# Variants of a nanobody against electron transfer flavoprotein subunit beta

The target was electron transfer flavoprotein subunit beta from Lawsonella, or possibly one domain of it.

Target sequence: MSATVVLVKQVPDYETDNSLTDDFRLNRESVDKILDETNEHAVEAAVQLNDVLEIPHEIIALTMGPASAVEALRRAMAMGADRGIHICDDALVGSDAIQTGWVLANALGHIADTKLVICGDQSSDSGAGTVPAIIAEYLGIPALTSVHSLIVEPDGTLNAERATDGFTYHLSADMPALVSVTETMNEPRFPSFKGIMAAKKKEVTEWSLADIGVLPNQVGQTGAGTVVVNTTERPAKQQGEVFADNGDGAQRIMDYLVSEKLV

Starting nanobody, numbered sequentially along the chain: EVQLVESGGGVVQPGRSLRLSCAASGFKKSRYSDHWVRQAPGKGLEWIGNIDRNGNKDYNPSLKSLVTISRDDSTNTLYLQMNSLRAEDTAIYYCARIDDYPLRPLEIYWGKGTLVTVSS

The predicted pose of the binder on its target:
Amino acid sequence: MSATVVLVKQVPDYETDNSLTDDFRLNRESVDKILDETNEHAVEAAVQLNDVLEIPHEIIALTMGPASAVEALRRAMAMGADRGIHICDDALVGSDAIQTGWVLANALGHIADTKLVICGDQSSDSGAGTVPAIIAEYLGIPALTSVHSLIVEPDGTLNAERATDGFTYHLSADMPALVSVTETMNEPRFPSFKGIMAAKKKEVTEWSLADIGVLPNQVGQTGAGTVVVNTTERPAKQQGEVFADNGDGAQRIMDYLVSEKLV
Amino acid sequence: EVQLVESGGGVVQPGRSLRLSCAASGFKKSRYSDHWVRQAPGKGLEWIGNIDRNGNKDYNPSLKSLVTISRDDSTNTLYLQMNSLRAEDTAIYYCARIDDYPLRPLEIYWGKGTLVTVSS
Repeated sequence: MSATVVLVKQVPDYETDNSLTDDFRLNRESVDKILDETNEHAVEAAVQLNDVLEIPHEIIALTMGPASAVEALRRAMAMGADRGIHICDDALVGSDAIQTGWVLANALGHIADTKLVICGDQSSDSGAGTVPAIIAEYLGIPALTSVHSLIVEPDGTLNAERATDGFTYHLSADMPALVSVTETMNEPRFPSFKGIMAAKKKEVTEWSLADIGVLPNQVGQTGAGTVVVNTTERPAKQQGEVFADNGDGAQRIMDYLVSEKLV
Repeated sequence: EVQLVESGGGVVQPGRSLRLSCAASGFKKSRYSDHWVRQAPGKGLEWIGNIDRNGNKDYNPSLKSLVTISRDDSTNTLYLQMNSLRAEDTAIYYCARIDDYPLRPLEIYWGKGTLVTVSS
């Protein structure tokens, strides 16, 4: 069965009182946890896409995080995801954006017949907007990032729109592809009582690094040897078509350069 | 620490009305969707309806003409008014509170239930 994988992340609720411990660290254990707000838009996009696909995809929610991150999967499943996958391993502590992209790309490679990867365009916890592009580069698939519109054509072609600085860019790619969505993409449905109860029974598969073929020295603080060694010129190698509409496409190309093979 | 307590259950004759109450205490700042759910003997849970964080109400279509949900935010109390009660309305009635803030985990807080018996 063809799959759409939605990447989700649990982040601190910044409306909750963020106290510091006596050693001046943020008290993350006392802070309420929430699904990252752009992740809800990604889940909704996956659900809405299934309404128009000739053959619906299985919607798989995927998260990387501590045991508490399962709550993000439960919310995604209450919204319409069919099952969840939780990547949890102590070696992941201290991972940077490149290492995070490596882990997620390897996990995605273990999900059969993945046609689409949908995520939010940034996380409020990390502030890193580059992870979607890193995943797409590792998977060798096109990335349609920061889009507010996504349409699948009858032939399976993806058409998307990105609006920035008063311009609208028209993007196109064949599946398999990665899409990151903005909060203006849609208005996520709140799950019904029945949906919330059903989500408690949906499958969550737990994966270690060993399960996805990732070595501990590739992640965490000990694996943080990855650096960008060439930043002078990295043209976009995404498989998607960039179609600038009155826009300055050069600025958007610069946003993708971090993921090119010149690193 | 958080608590939901139902009251107002008991034995009632068919055709009569009954109002159930659910007192909520210990809940932190947040927005809630408050629900009534019932379980008849030997049956599964049946959703009756809810009142969301904005006061909008939604009902199980099969029960819509028979029930009314309300909430008094000043006393943090949820109500279920039931009219024209029938023997088939005999059930344990629960209130349930769900965190209705869109970015928060979907936690369900359950009351202990109150038994309503419609005796013929």

All structures and outcomes described here were predicted computationally, and none was measured.

## 1. D100S

The CDR3 mutation D100S was predicted to be beneficial, and the variant became the parent for the next round. Both the original aspartate and the serine rested against target Phe190, so the contacts alone did not explain the gain. A small, uncharged side chain may have been easier to accommodate beside an aromatic ring than a carboxylate, which is costly to remove from water.

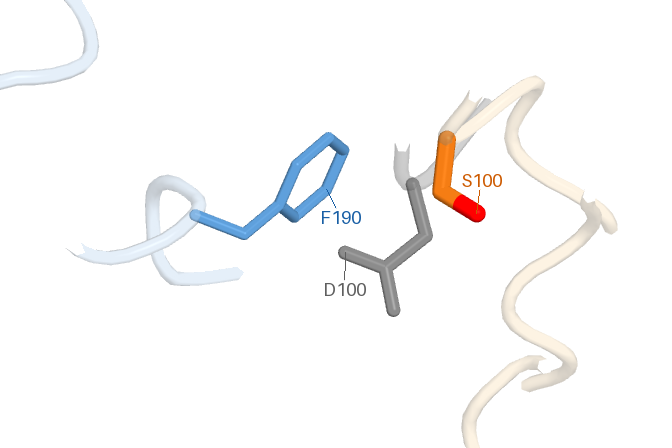
D100S beside target Phe190, with the old side chain in gray, the new one in orange and the target in blue. The close-ups each come from a single predicted structure, whose polar contacts are dashed; the text follows the consensus of the predictions, so the two can differ.

## 2. Y32F

Y32F, in CDR1, was neutral in the prediction and was not carried forward. Neither tyrosine nor phenylalanine made a consistent contact with the target, which probably explained why removing the hydroxyl group mattered so little.

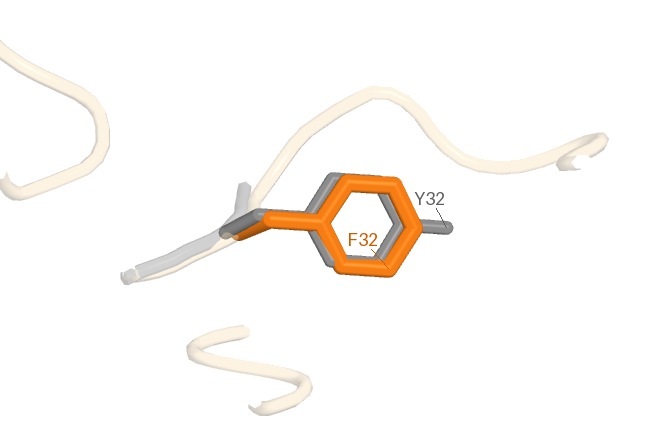
Y32F, with no target residue near enough to be drawn.

## 3. L103E

With L103E in CDR3, the design ranked far worse, and the parent was retained. Binder Leu103 had lain against target Ile34, Leu35, Glu37 and Glu40, with a hydrogen bond joining its backbone to that of Leu35. The variant could not be placed reliably on the target. A plausible reading was that glutamate both gave up hydrophobic packing and brought a negative charge to an already acidic surface.

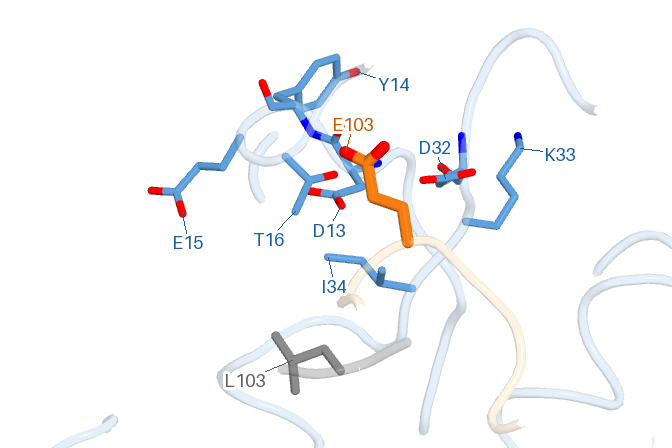
L103E superimposed on the parent's pose, near target Asp13, Glu15, Asp32 and Ile34.

## 4. Y101M, P102V and L106Q

The CDR3 combination of Y101M, P102V and L106Q underperformed severely in silico and was set aside. In the parent, Tyr101 only grazed target Glu15 and Pro102 had no persistent partner, whereas Leu106 nestled among target Arg75, Phe190 and Ile196. No dependable binding mode emerged for the variant. Placing a polar amide in the largely hydrophobic site of Leu106 was the likeliest cause, although the three mutations were not separated.

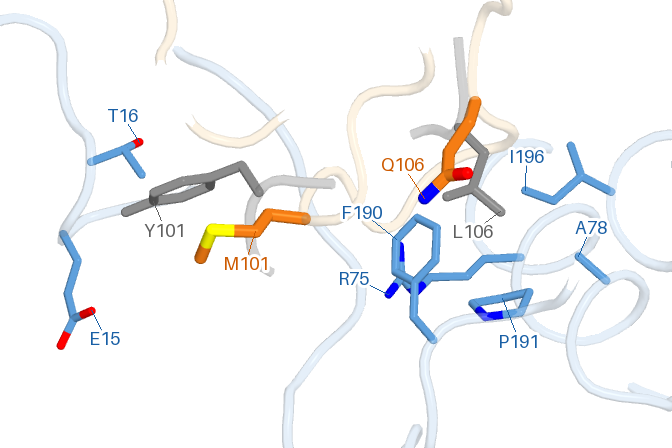
L106Q and Y101M overlaid on the parent's pose, with target Glu15, Arg75, Phe190 and Ile196 among the residues shown.

## 5. R104M

The CDR3 variant R104M was expected to be a weaker binder than the parent and was not kept. Binder Arg104 had formed a salt bridge with target Asp13, packed against Ile34 and made a backbone hydrogen bond to Arg75. With methionine, the nanobody shifted and only the hydrogen bond survived at this position. Methionine is long and flexible but uncharged, so the missing ion pair and lost packing may both have contributed.

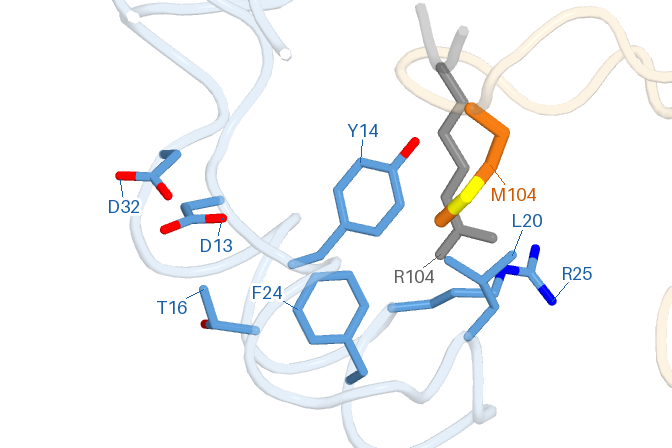
R104M with nearby target residues, including Asp13, Tyr14, Phe24 and Asp32.

## 6. R104G

At the same position, R104G was predicted to be strongly deleterious, leaving the parent unchanged. Glycine removed the whole side chain that had reached target Asp13 and Ile34, and the prediction no longer settled on a credible complex. The larger penalty than with methionine suggested that a side chain here mattered beyond its charge, perhaps because glycine made CDR3 too flexible.

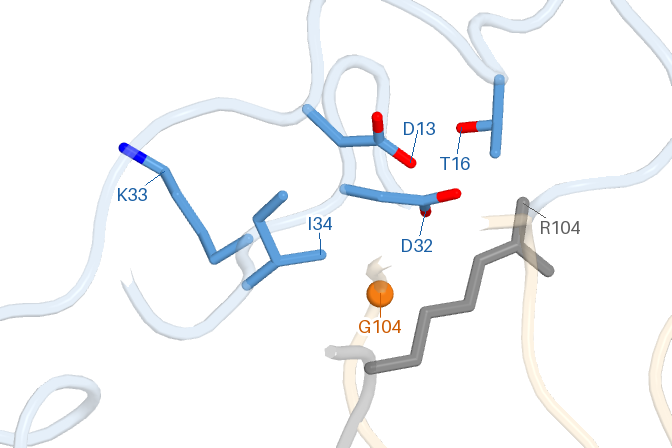
R104G superimposed on the parent's pose, beside target Asp13, Asp32, Lys33 and Ile34.

## 7. H35A

H35A, in CDR1, came out far behind in the prediction and was discarded. Binder His35 had contacted target Phe193, a helix residue also met by the nanobody's framework residues Val37, Trp47 and Trp110. The placement of the alanine variant was uncertain. Replacing an imidazole ring with a much smaller side chain probably left a gap in the cradle around Phe193.

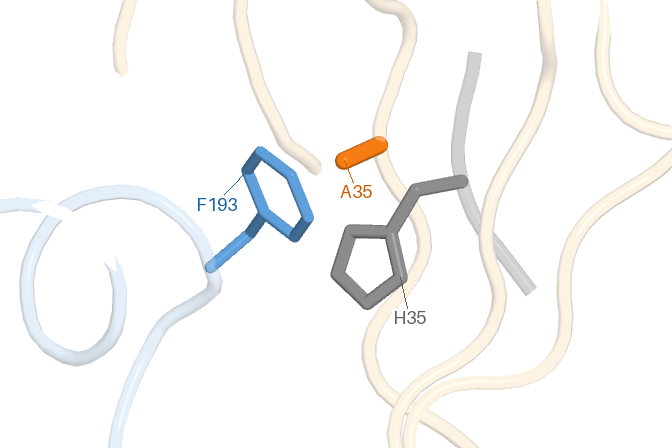
H35A next to target Phe193.

## 8. Y101F

The CDR3 mutation Y101F ranked worse than the parent and was not adopted. Where tyrosine had just brushed target Glu15, phenylalanine packed against target Phe24, and binder Ala96 gained a contact with target Phe193. These added contacts did not account for the decline, and showed that more packing need not mean a better predicted interface.

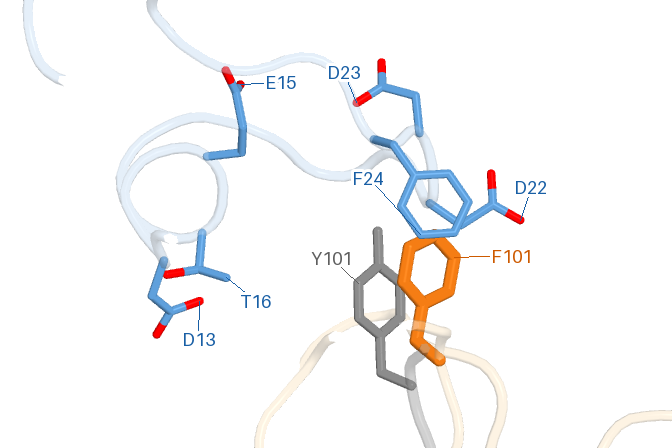
Y101F among target residues including Asp13, Glu15 and Phe24.

## 9. L103H

L103H came out about level with the parent, which therefore stayed in place. Leucine's contacts with target Ile34, Leu35 and Glu37 disappeared, including the backbone hydrogen bond, while histidine lay against target Glu40 and hydrogen-bonded to it. The new polar interaction may have offset those losses. Taken with round 3, this suggested that position 103 could accept a polar side chain that complemented its acidic surroundings, but not a negatively charged one.

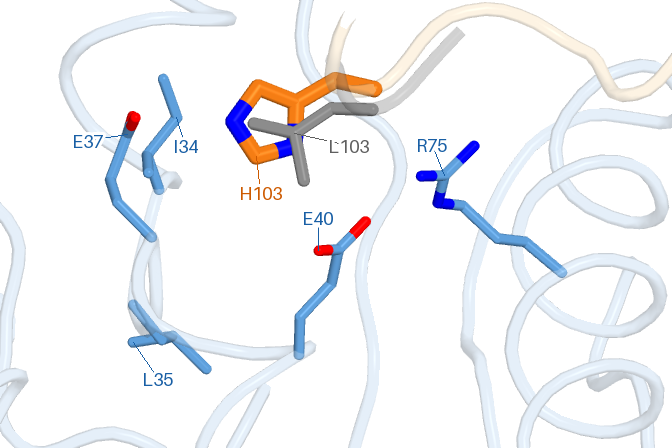
L103H with target Ile34, Leu35, Glu37, Glu40 and Arg75.

## 10. Y101N, R104E and P105E

Together, Y101N, R104E and P105E were predicted to be highly deleterious, and none was retained. The parent's Tyr101 had lightly touched target Glu15, its Arg104 had paired with target Asp13, and its Pro105 had rested on target Glu71. The variant had no well-defined position on the target. Both new glutamates replaced residues that faced acidic partners, making repulsion a reasonable explanation, and losing proline may also have loosened the loop. No single mutation could be blamed.

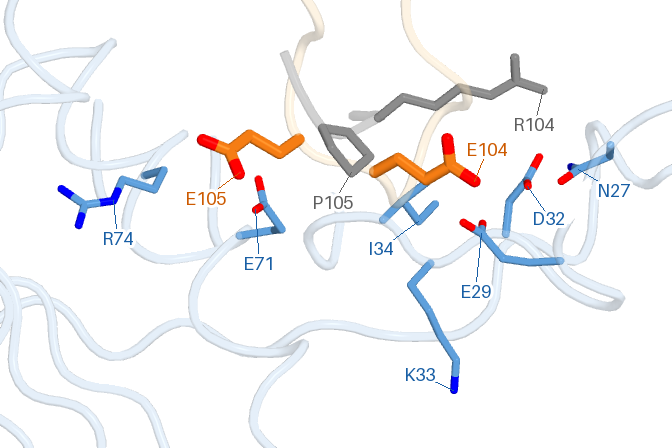
R104E and P105E overlaid on the parent's pose, near target Glu29, Asp32, Glu71 and Arg74.

## 11. I98F

I98F, near the base of CDR3, was expected to give a much weaker binder and was rejected. Binder Ile98 had fitted between target Phe190, Phe193 and Ile196, but with phenylalanine no trustworthy arrangement was obtained. Since both side chains are hydrophobic, the difficulty was probably one of shape, with the rigid ring too large for the available space.

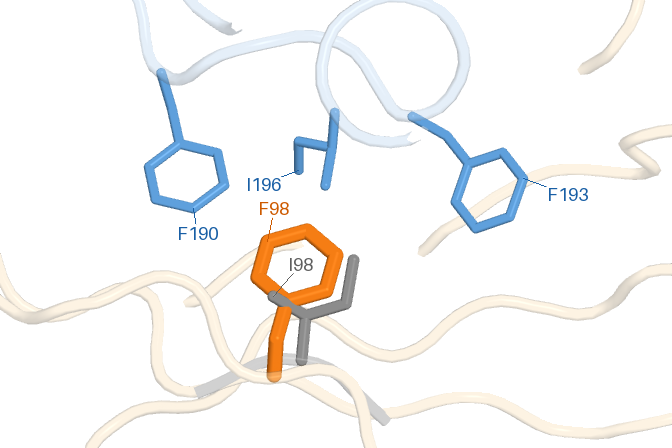
I98F beside target Phe190, Phe193 and Ile196.

## 12. P102R

The CDR3 variant P102R outperformed the parent in silico and replaced it. Proline had made no lasting contact, whereas arginine lay against target Asp13 and Glu15 and formed salt bridges with both. Binder Leu103 also picked up a contact with target Arg75. The gain was consistent with a long, positive side chain reaching an acidic patch from a previously unused position, although freeing the backbone from proline could have helped as well.

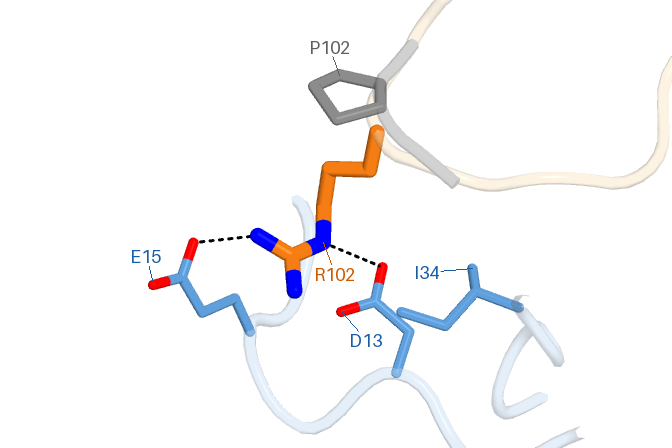
P102R with target Asp13, Glu15 and Ile34.

## 13. K28R, R102S and R104F

Combining K28R in CDR1 with R102S and R104F in CDR3 put the design far behind in the prediction, so the parent stood. The nanobody adopted a different pose, in which position 28 traded a marginal contact with target Asp32 for an equally faint one with Glu29. Ser102 had no stable partner in place of arginine's salt bridges to target Asp13 and Glu15.

Binder Arg104, which in this parent paired with target Asp32 and made a backbone hydrogen bond to Arg75, gave way to a phenylalanine lying against target Glu71 and Arg74. Losing both CDR3 arginines probably undermined the charge complementarity, but the individual effects were not resolved.

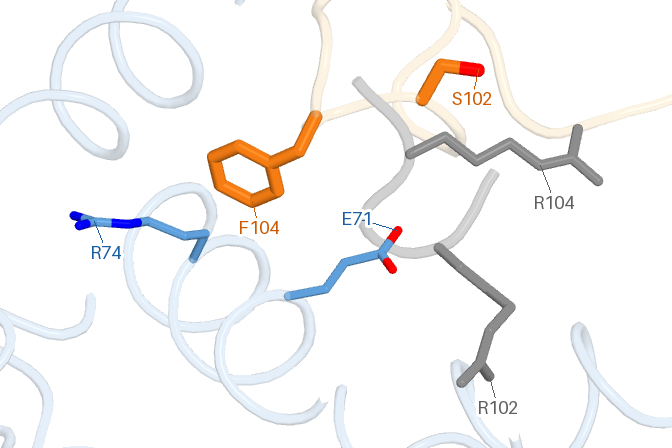
R104F and R102S with target Glu71 and Arg74, the parent being superimposed on the variant's pose.

## 14. Y32F, L106F and I108L

A variant carrying Y32F in CDR1 with L106F and I108L in CDR3 ranked better and became the parent. Phe106 preserved leucine's contacts with target Arg75, Phe190, Pro191 and Ile196 and extended to Ala78 and Met79. Leu108 stayed against target Phe193, Ile196 and Met197 but lacked isoleucine's contact with Lys200. Position 32, previously without a partner, now skimmed target Phe190.

The nanobody also shifted. Its Arg31 gained a salt bridge with target Glu40 and packing against Phe190, while approaching the like charge of Arg75. Binder Ile98 lost touch with target Phe193, and binder Arg102 with target Asp13. Fuller occupation of the hydrophobic site by Phe106 was an attractive explanation, especially as Y32F had been neutral in an earlier parent, but no variant isolated that contribution.

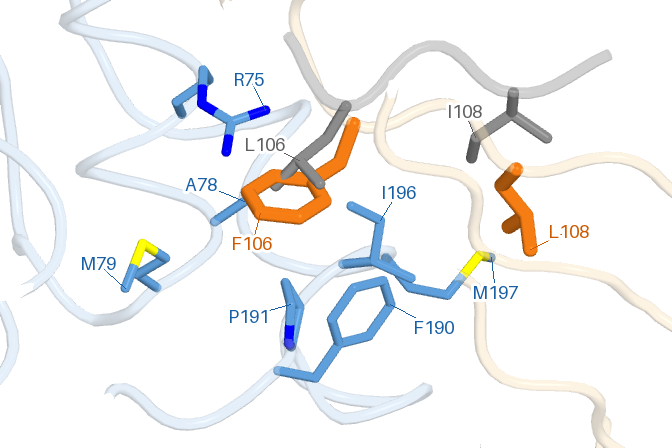
L106F and I108L with target Arg75, Ala78, Met79, Phe190, Pro191, Ile196 and Met197.

## 15. I98F

Introduced into the new parent, I98F again underperformed by a wide margin and was dropped. Ile98 had remained in contact with target Phe190 and Ile196, and the phenylalanine variant could not be positioned with confidence. The agreement with round 11 suggested that the shifted interface still lacked room for a ring here.

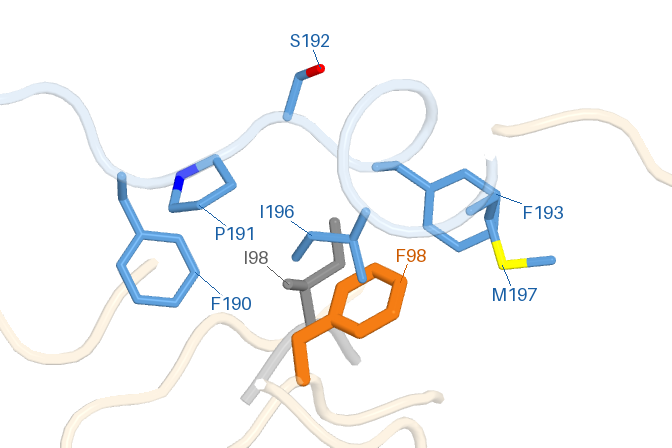
I98F with surrounding target residues, including Phe190, Phe193, Ile196 and Met197.

## The resulting design and the target's preferences

The best design overall came from round 14. It carried Y32F, D100S, P102R, L106F and I108L and ranked far better than the starting nanobody, although its interface was predicted with only moderate confidence.

Final sequence: EVQLVESGGGVVQPGRSLRLSCAASGFKKSRFSDHWVRQAPGKGLEWIGNIDRNGNKDYNPSLKSLVTISRDDSTNTLYLQMNSLRAEDTAIYYCARIDSYRLRPFELYWGKGTLVTVSS

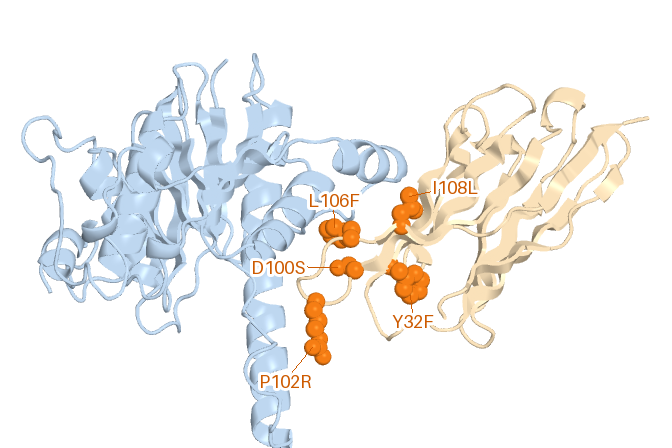
The final complex, with the target in pale blue, the nanobody in pale orange and the side chains that differ from the start as orange spheres.

The predictions favored a binder that closely enclosed the hydrophobic surface formed by target Phe190, Phe193, Ile196 and Met197. Binder His35, Val37, Trp47 and Trp110 surrounded Phe193, although the three framework positions were never varied. Aliphatic side chains suited positions 98 and 108, while position 106 accommodated a large hydrophobic residue, with phenylalanine reaching target Ala78 and Met79. At position 100, serine was preferred to aspartate, and in the final model it touched target Phe190 and hydrogen-bonded to Arg75.

Beside this core, the predictions favored positive side chains facing the target's acidic residues. Arginine was preferred at binder positions 102 and 104, but its partners varied between models: in the final one, Arg102 paired with target Glu29, Arg104 kept only its backbone hydrogen bond to target Arg75, and binder Arg31 bridged to target Asp36 and Glu40. General charge complementarity was thus better supported than any particular ion pair. Position 103 accepted either leucine or histidine.

The predictions argued against shrinking His35 to alanine, placing phenylalanine at 98 or 101, introducing glutamate at 103, or exchanging Arg104 for methionine or glycine. On the weaker evidence of combined mutations, they also disfavored a polar residue at 106 and acidic residues at 104 and 105.